User: What is the target?

Advisor: It is a beta-lactamase-related domain-containing protein from Actinomycetes, or possibly one domain of it.

User: Where is the site, given these sequences?

Target: MGLGFELFDFPGGPVIGHDGGTIGQSAFLRMVPGAGVAVALLTNGGNPMPLYTEIVGTVLRELADVQLPGMPVPAAEPPAVDASRYVGTYSSSVADQVVSQDEAGRVWLRRTPKGIFVELGEPETTVELVGWRGDTLLPREPEHGMHMPHAFVGEDGSGPARYLHTGRADPRVSS

Starting minibinder: MTLDEALRKYPGRKARLLRVARAFVNVYDPDEPPATVIVVAGDQTLRIDASGRTIRIRIFDENGNTLVEIEVILPN

Structure prediction before any mutation:
């Protein structure tokens, strides 16, 4: 679970947000300070995405004139990925994220928690990433009902990625 | 008072908050685990608490006084 806030550049204006969760629970916070609007959605398990999409979307639209972007989903046949620019380790104070590509061309992300999150019992996970749009990949399977975008950010689109961005920019520390 | 009656009665910000509550009622699945929604809009706060077939909808002013209180019982 992250403790920082993200800035979303949605049509109609900036939105500040935070998503949290523990085993079986989800929390979504969205704020539009210029409109004096905030929404929190809290669920005790299940699939939160129908509520998130409808409720947060309605709040932002009705009360703040902000449009919630469509939720990203992988295509039925995702585009092939040459992950040579993405392979490596992206590190922050909360986790190491290792990106690799196997012989079949599948892209894998292994996330290993660090610090307090190890003490809280956060497991190591491995998920497949698939092509979506440009240098942004999506997990093939949803987590908490969402396919969180994984944006690889580099200098000019032709060199190696310098950051992996999933709401927090994690710098590359090795290849 | 029903949610439909409240939507006809209250104008302005309360109407907008009640439309959020209507959206919740339309999408909430009573077979899913409990859910809570809190919406702050200026000096008013909407709170929705749903568990099973019962959805409790309240709007408060900035001092915590209840302005609107509605309970929706979903059918079987």
């Amino acid at each position: 679970m992250g403790l920082g806030f993200e800035l979303f550049d949605f049509p109609g204006g900036p939105v500040i947000g935070h998503d949290g969760g523990t085993i079986g629970q989800s929390a979504f916070l969205r704020m539009v300070p210029g409109a004096g609007v905030a929404v929190a959605l809290l669920t005790n398990g299940g699939n939160p995405m129908p509520l998130y999409t409808e409720i947060v979307g309605t709040v932002l639209r009705e009360l703040a004139d902000v449009q919630l972007p469509g939720m990203p989903v992988p295509a039925a046949e995702p585009p092939a990925v040459d992950a040579s620019r993405y392979v490596g380790t992206y590190s922050s104070s909360v986790a190491d994220q290792v990106v690799s590509q196997d012989e079949a061309g599948r892209v894998w992300l292994r996330r290993t928690p660090k610090g307090i999150f190890v003490e809280l019992g956060e497991p190591e996970t491995t998920v497949e990433l698939v092509g979506w749009r440009g240098d942004t990949l999506l997990p093939r399977e949803p987590e908490h009902g969402m396919h969180m975008p994984h944006a690889f950010v580099g200098e000019d689109g032709s060199g190696p990625a310098r950051y992996l961005h999933t709401g927090r920019a994690d710098p590359r520390v090795s290849s | 008072m029903t949610l439909d009656e409240a939507l006809r009665k209250y104008p302005g910000r309360k109407a907008r908050l009640l439309r959020v509550a209507r959206a919740f009622v339309n999408v909430y699945d009573p077979d899913e685990p409990p859910a809570t929604v809190i919406v702050v809009a200026g000096d008013q706060t909407l709170r929705i608490d749903a568990s099973g077939r019962t959805i409790r909808i309240r709007i408060f002013d900035e001092n915590g006084n209840t302005l609107v209180e509605i309970e929706v019982i979903l059918p079987n």

Advisor: The binder's first strand pairs with the target's Gly36–Thr43 strand, beside the Asn44–Asn47 loop. Its second helix lies against the target's helical Pro50–Leu63 stretch. All structures and binding effects here are computed and would need experimental confirmation.

User: Does the binder change Thr36Leu strengthen binding?

Advisor: No, predicted binding gets much weaker. In the parent sequence, the best design so far, Thr36 lies against target Leu42 and shares a backbone hydrogen bond with it. The variant cannot be placed reliably. Threonine's beta-branched shape favors strands, which may matter here.

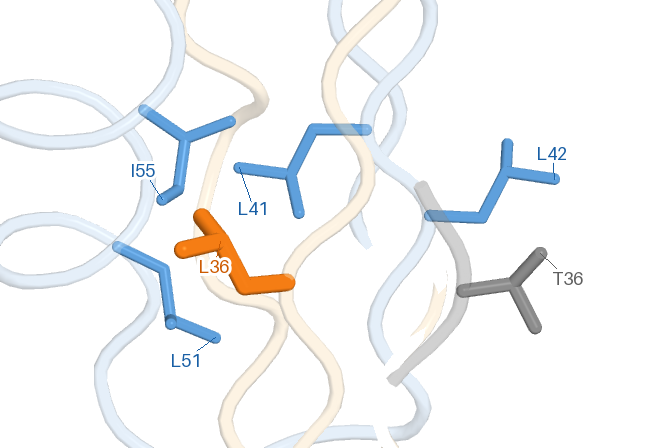
Thr36Leu overlaid on the parent pose near target Leu42, with the old side chain gray, the new one orange and target residues blue. Throughout, dashed lines are the polar contacts of just the one model drawn; the description keeps to bonds found in a majority of the models.

User: Is Val39Thr an improvement?

Advisor: No, a large predicted regression, with no dependable pose. Binder Val39 nestles against target Val39 and Val59. Threonine has a similar shape, but probably puts a hydroxyl in greasy surroundings.

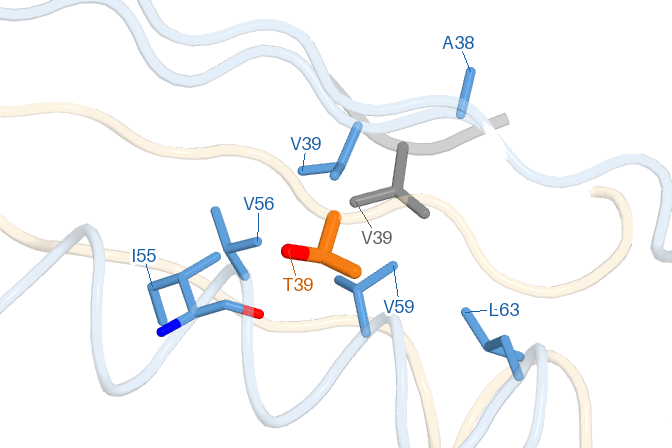
Val39Thr overlaid on the parent pose near target Val39 and Val59.

User: Evaluate Arg16Tyr, Leu17Lys and Glu32Asp together: better, worse or equivalent?

Advisor: A much worse binder, as modelled. Binder Arg16 contacts target Leu63, Leu17 grazes it, and Glu32 hydrogen-bonds to the target's Asn47 backbone. The variant's placement is uncertain, and no single change can be blamed.

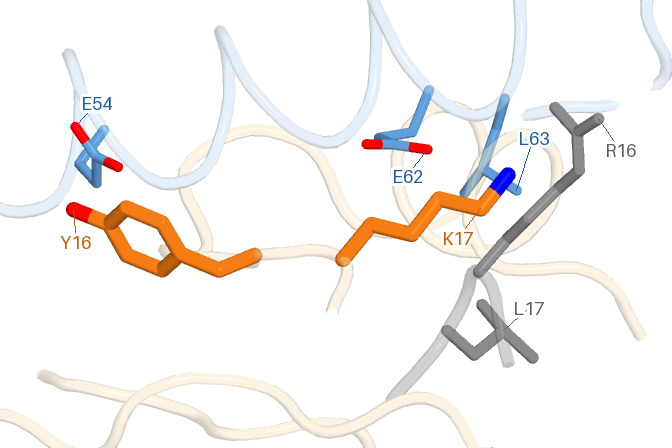
Arg16Tyr and Leu17Lys overlaid on the parent pose near target Glu62 and Leu63.

User: Do Ala23Met, Pro33Glu and Ile38Val strengthen binding?

Advisor: No, predicted binding stays about the same. Binder position 23 trades target Thr58 for Ile55, keeping Glu54. Position 33 keeps target Asn44 and Gly45 but loses Gly46, and binder Glu32 loses its hydrogen bond. Binder Val38 preserves backbone pairing with target Ala40.

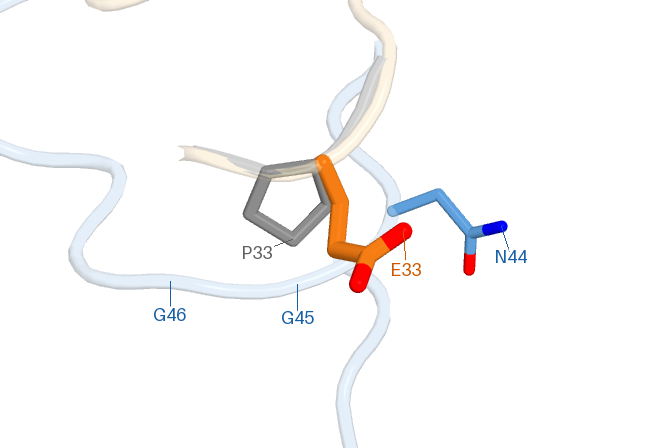
Pro33Glu beside target Asn44, Gly45 and Gly46.

User: Are Val20Thr, Val27Leu and Ile38Pro an improvement?

Advisor: No, a large computed regression, without a credible pose. Binder Val20 normally meets target Val59, and Val27 meets target Pro50, Leu51 and Glu54. Proline lacks the backbone NH used in strand pairing, making Ile38Pro a plausible but unproven culprit.

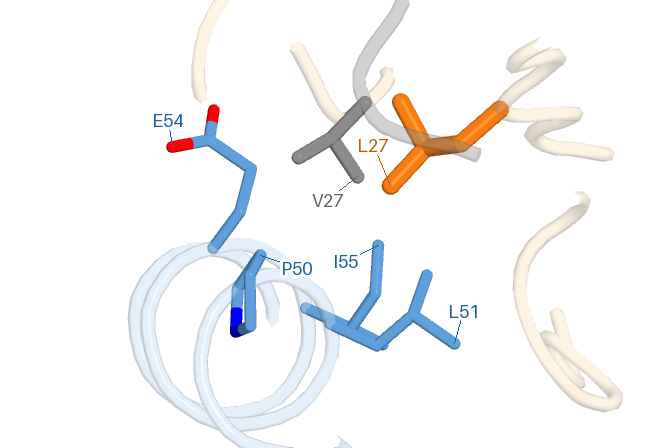
Val27Leu overlaid on the parent pose near target Pro50, Leu51 and Glu54.

User: How do Glu32Asp, Ala35Gly and Val40Leu compare with the parent?

Advisor: Much worse in the prediction, with no settled pose. Binder Ala35 only brushes target Leu42, Thr43 and Leu51, while Val40 pairs with target Ala38. Glycine and leucine might loosen the strand, and the shorter aspartate might miss target Asn47.

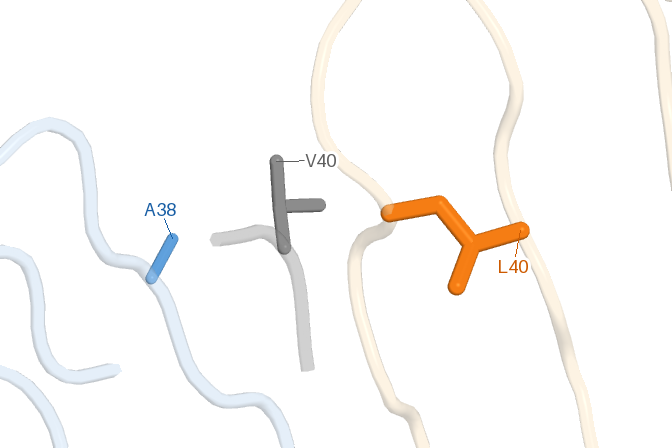
Val40Leu overlaid on the parent pose near target Ala38.

User: Do Ala23Val, Phe24Trp and Ala35Gly strengthen binding?

Advisor: No, modelled binding gets much weaker, and the pose is unreliable. Binder Phe24 rests on target Leu51 and Ile55, where tryptophan could be too bulky. Valine and glycine could also unsettle the binder's helix and strand.

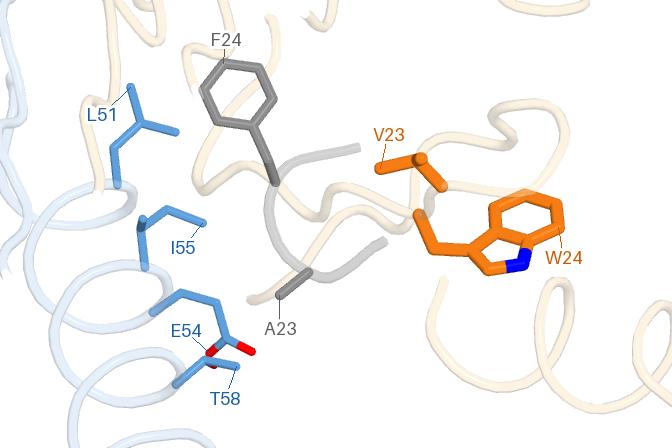
Ala23Val and Phe24Trp overlaid on the parent pose near target Leu51, Glu54, Ile55 and Thr58.

User: Are Arg16Asn, Ala23Leu and Val40Leu an improvement?

Advisor: No, a large predicted regression. The parent's contacts here, with target Leu63, Glu54, Thr58 and Ala38, give way to an uncertain pose. Val40Leu recurs in poor variants, but always with other changes.

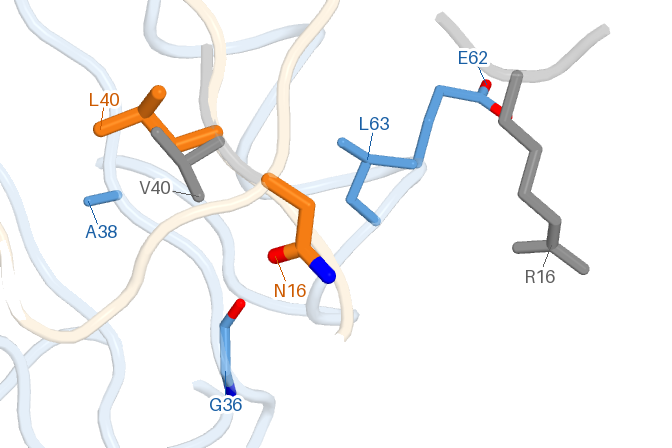
Val40Leu and Arg16Asn with target Gly36, Ala38, Glu62 and Leu63.

User: Evaluate Val37Phe: better, worse or equivalent?

Advisor: A much worse binder, by prediction. Binder Val37 fits against target Ile55, whereas the variant finds no convincing placement. The ring probably overfills the space between the target's strand and helix.

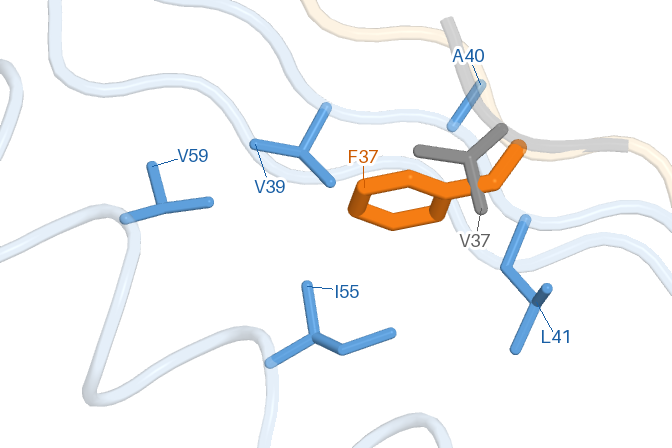
Val37Phe overlaid on the parent pose near target Val39, Leu41 and Ile55.

User: Does Tyr28Phe strengthen binding?

Advisor: Yes, it strengthens predicted binding. Tyr28, in a binder loop, scarcely reaches target Leu51, while phenylalanine settles against it. Removing the hydroxyl plausibly suits this nonpolar neighbor. This variant becomes the parent sequence.

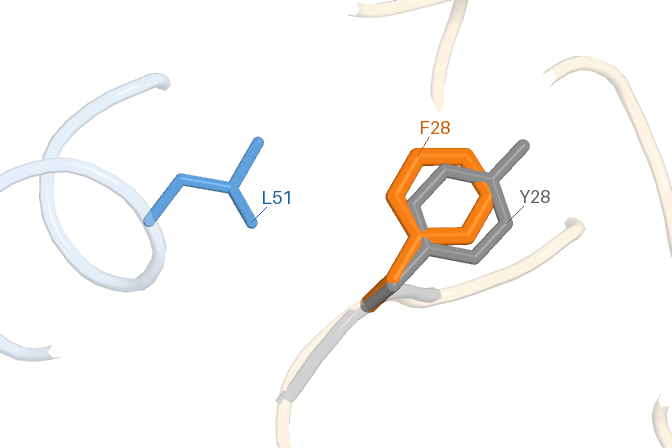
Tyr28Phe beside target Leu51.

User: Are Arg16Gln, Val27Ala and Val37Leu an improvement?

Advisor: No, a large modelled regression. Binder Gln16 adds a hydrogen bond to the target's Glu62 backbone, and Leu37 adds contact with target Leu41. However, binder Ala27 loses target Pro50 and Leu51, and Phe28 also leaves Leu51. Lost nonpolar coverage or crowding at position 37 may outweigh the gains.

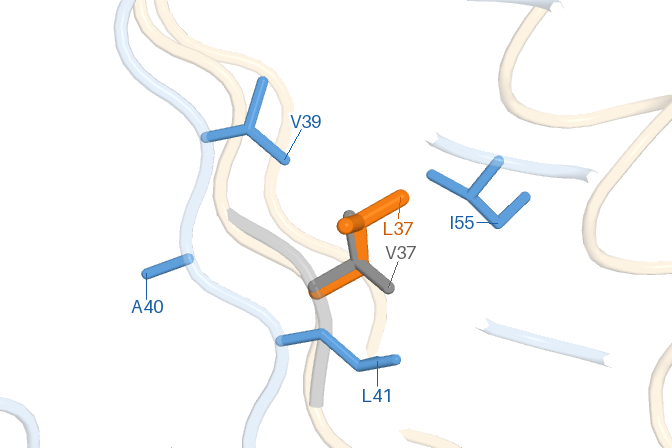
Val37Leu near target Leu41 and Ile55, with the old binder overlaid on the new pose.

User: Evaluate Leu7Glu, Tyr10Pro and Phe24Met together.

Advisor: A better binder, as computed. Binder positions 7 and 10 make no lasting target contact before or after. Flexible Met24 keeps phenylalanine's contacts with target Leu51 and Ile55. Binder Val27 gains target Ile55, while Phe28 slips off Leu51. The credit cannot be divided, and all three changes enter the parent sequence.

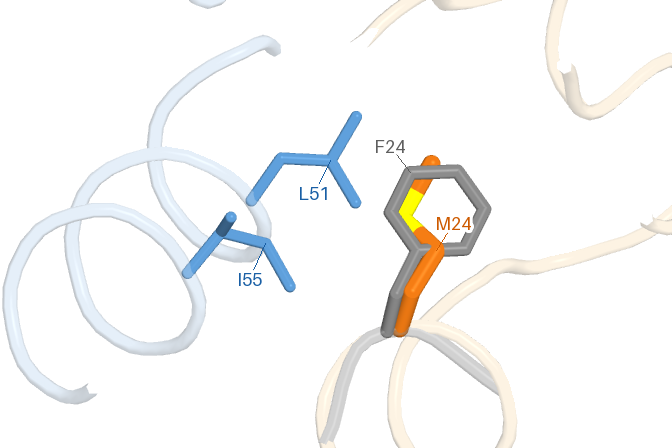
Phe24Met beside target Leu51 and Ile55.

User: Does Leu17Ala strengthen binding?

Advisor: No, predicted binding gets weaker. In this parent, binder Leu17 leans on target Leu63. Alanine falls short, which probably costs hydrophobic contact, even though binder Phe28 regains target Leu51.

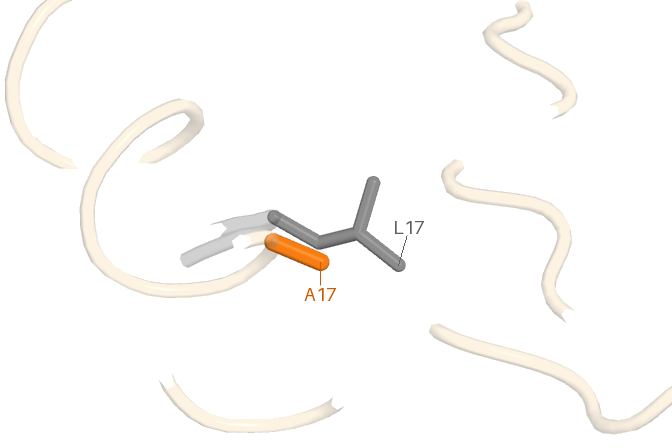
Leu17Ala with the old binder overlaid on the new pose and no target residue close enough to draw.

User: Is Val27Gln an improvement?

Advisor: No; computed binding is neither better nor worse. Glutamine keeps target Pro50 and Glu54 and exchanges Ile55 for Leu51, which binder Phe28 also regains. This position seems to accept a polar tip.

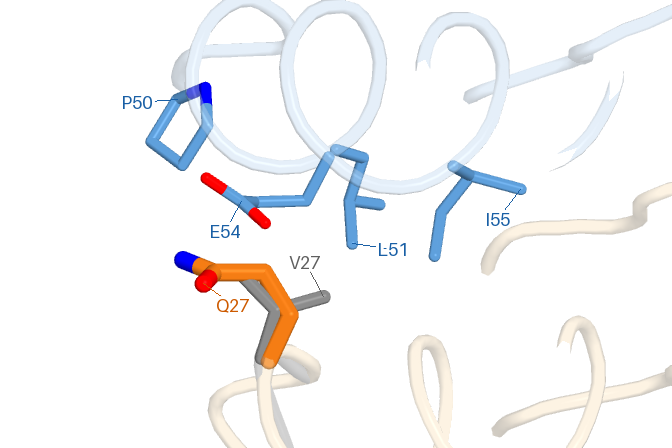
Val27Gln beside target Pro50, Leu51, Glu54 and Ile55.

User: Evaluate Pro33Phe: better, worse or equivalent?

Advisor: Roughly equivalent in the model. Either ring lies along target Asn44, Gly45 and Gly46, while binder Val27 loses target Ile55. The loop apparently offers little reward for extra bulk.

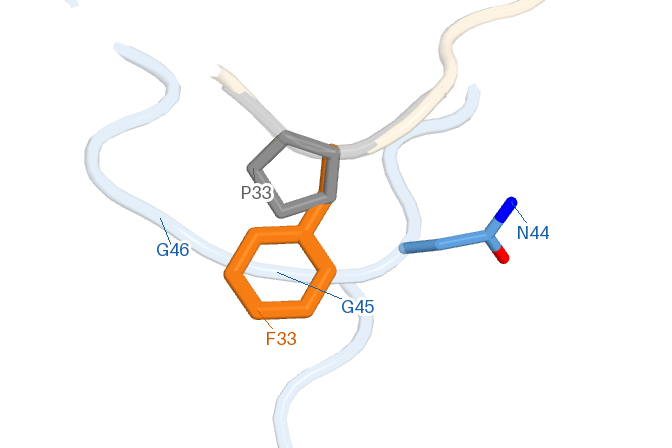
Pro33Phe beside target Asn44, Gly45 and Gly46.

User: Does Arg16Leu strengthen binding?

Advisor: No, predicted binding stays about the same. Both side chains contact target Leu63, suggesting that arginine's hydrocarbon portion matters more than its charge. Binder Phe28 returns to target Leu51 without evident benefit.

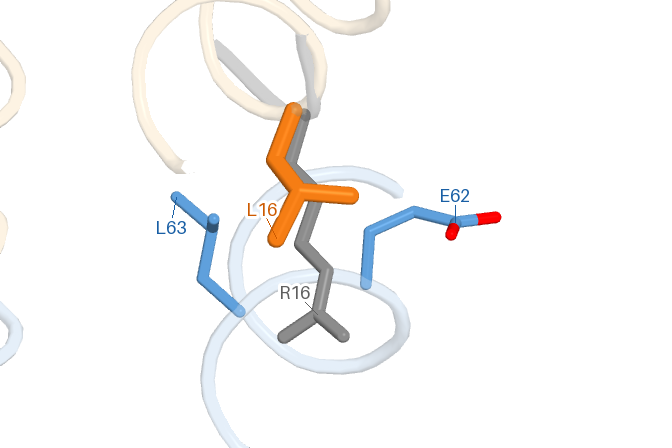
Arg16Leu beside target Glu62 and Leu63.

User: Is Val40Asp an improvement?

Advisor: No, a predicted regression. Backbone pairing with target Ala38 survives and binder Phe28 regains target Leu51. However, binder Gly42 loses its hydrogen bond to target Gly36, and Pro33 loses target Gly46. Aspartate favors strands poorly and may fray the pairing.

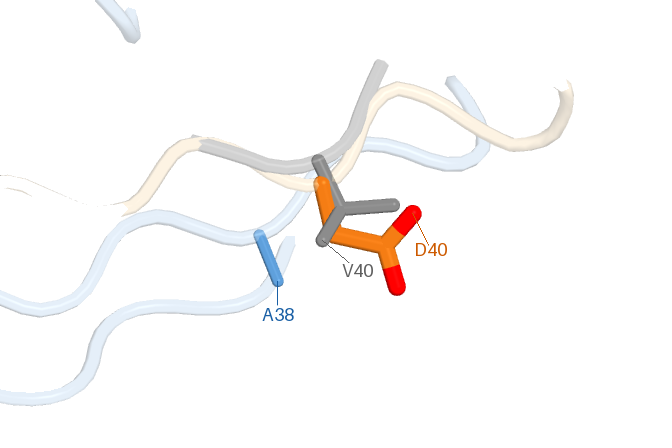
Val40Asp beside target Ala38.

User: Evaluate Arg16Leu, Leu17Ala and Arg19Gln together.

Advisor: A worse binder, as modelled. Binder Leu16 keeps target Leu63, but Ala17 loses it. Binder position 19 gives up its salt bridge to target Glu62, still touching it, and hydrogen-bonds to target His144. Other contacts shift, including binder Thr36 losing its side-chain contact with target Leu42. Leu17Ala is unfavorable alone, so the salt bridge's value remains unclear.

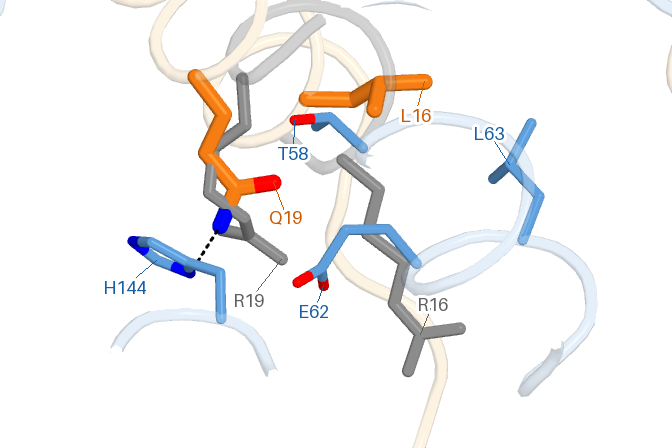
Arg19Gln and Arg16Leu near target Glu62, Leu63 and His144, with the old binder overlaid on the new pose.

User: Which design is best overall?

Advisor: The one carrying Leu7Glu, Tyr10Pro, Phe24Met and Tyr28Phe. Its predicted binding is far better than the starting design's, and its interface is modelled with confidence.

Final sequence: MTLDEAERKPPGRKARLLRVARAMVNVFDPDEPPATVIVVAGDQTLRIDASGRTIRIRIFDENGNTLVEIEVILPN

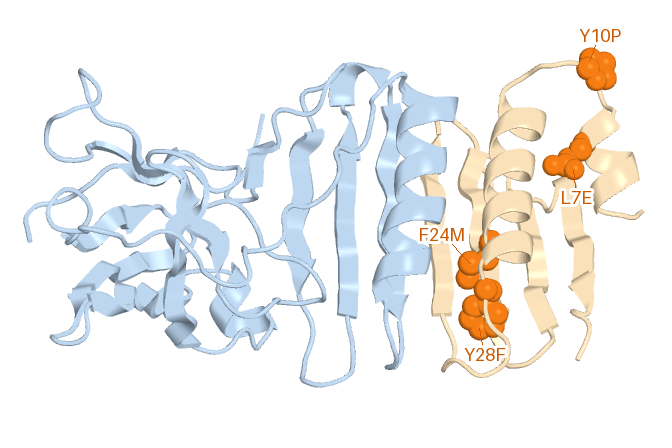
The final complex, with the target pale blue, the binder pale orange and side chains that differ from the start as orange spheres.

User: What does this target want from a binder?

Advisor: The predictions favor backbone pairing from binder Pro34 through Gly42 along the target's strand, with beta-branched residues: threonine at 36, and valine at 37, 39 and 40.

They also favor nonpolar coverage of the target's helical face: binder Leu17 on Leu63, Val20 on Val59, and Met24 on Leu51 and Ile55. Phenylalanine is preferred to tyrosine at binder position 28, although its contact comes and goes. Binder Arg19 and Glu32 supply polar links whose individual worth is untested, while positions 16, 27 and 33 tolerate leucine, glutamine and phenylalanine, respectively.

The predictions argue against leucine at binder position 36, a bulky ring at 37, a hydroxyl at 39, aspartate at 40 and trimming Leu17 to alanine.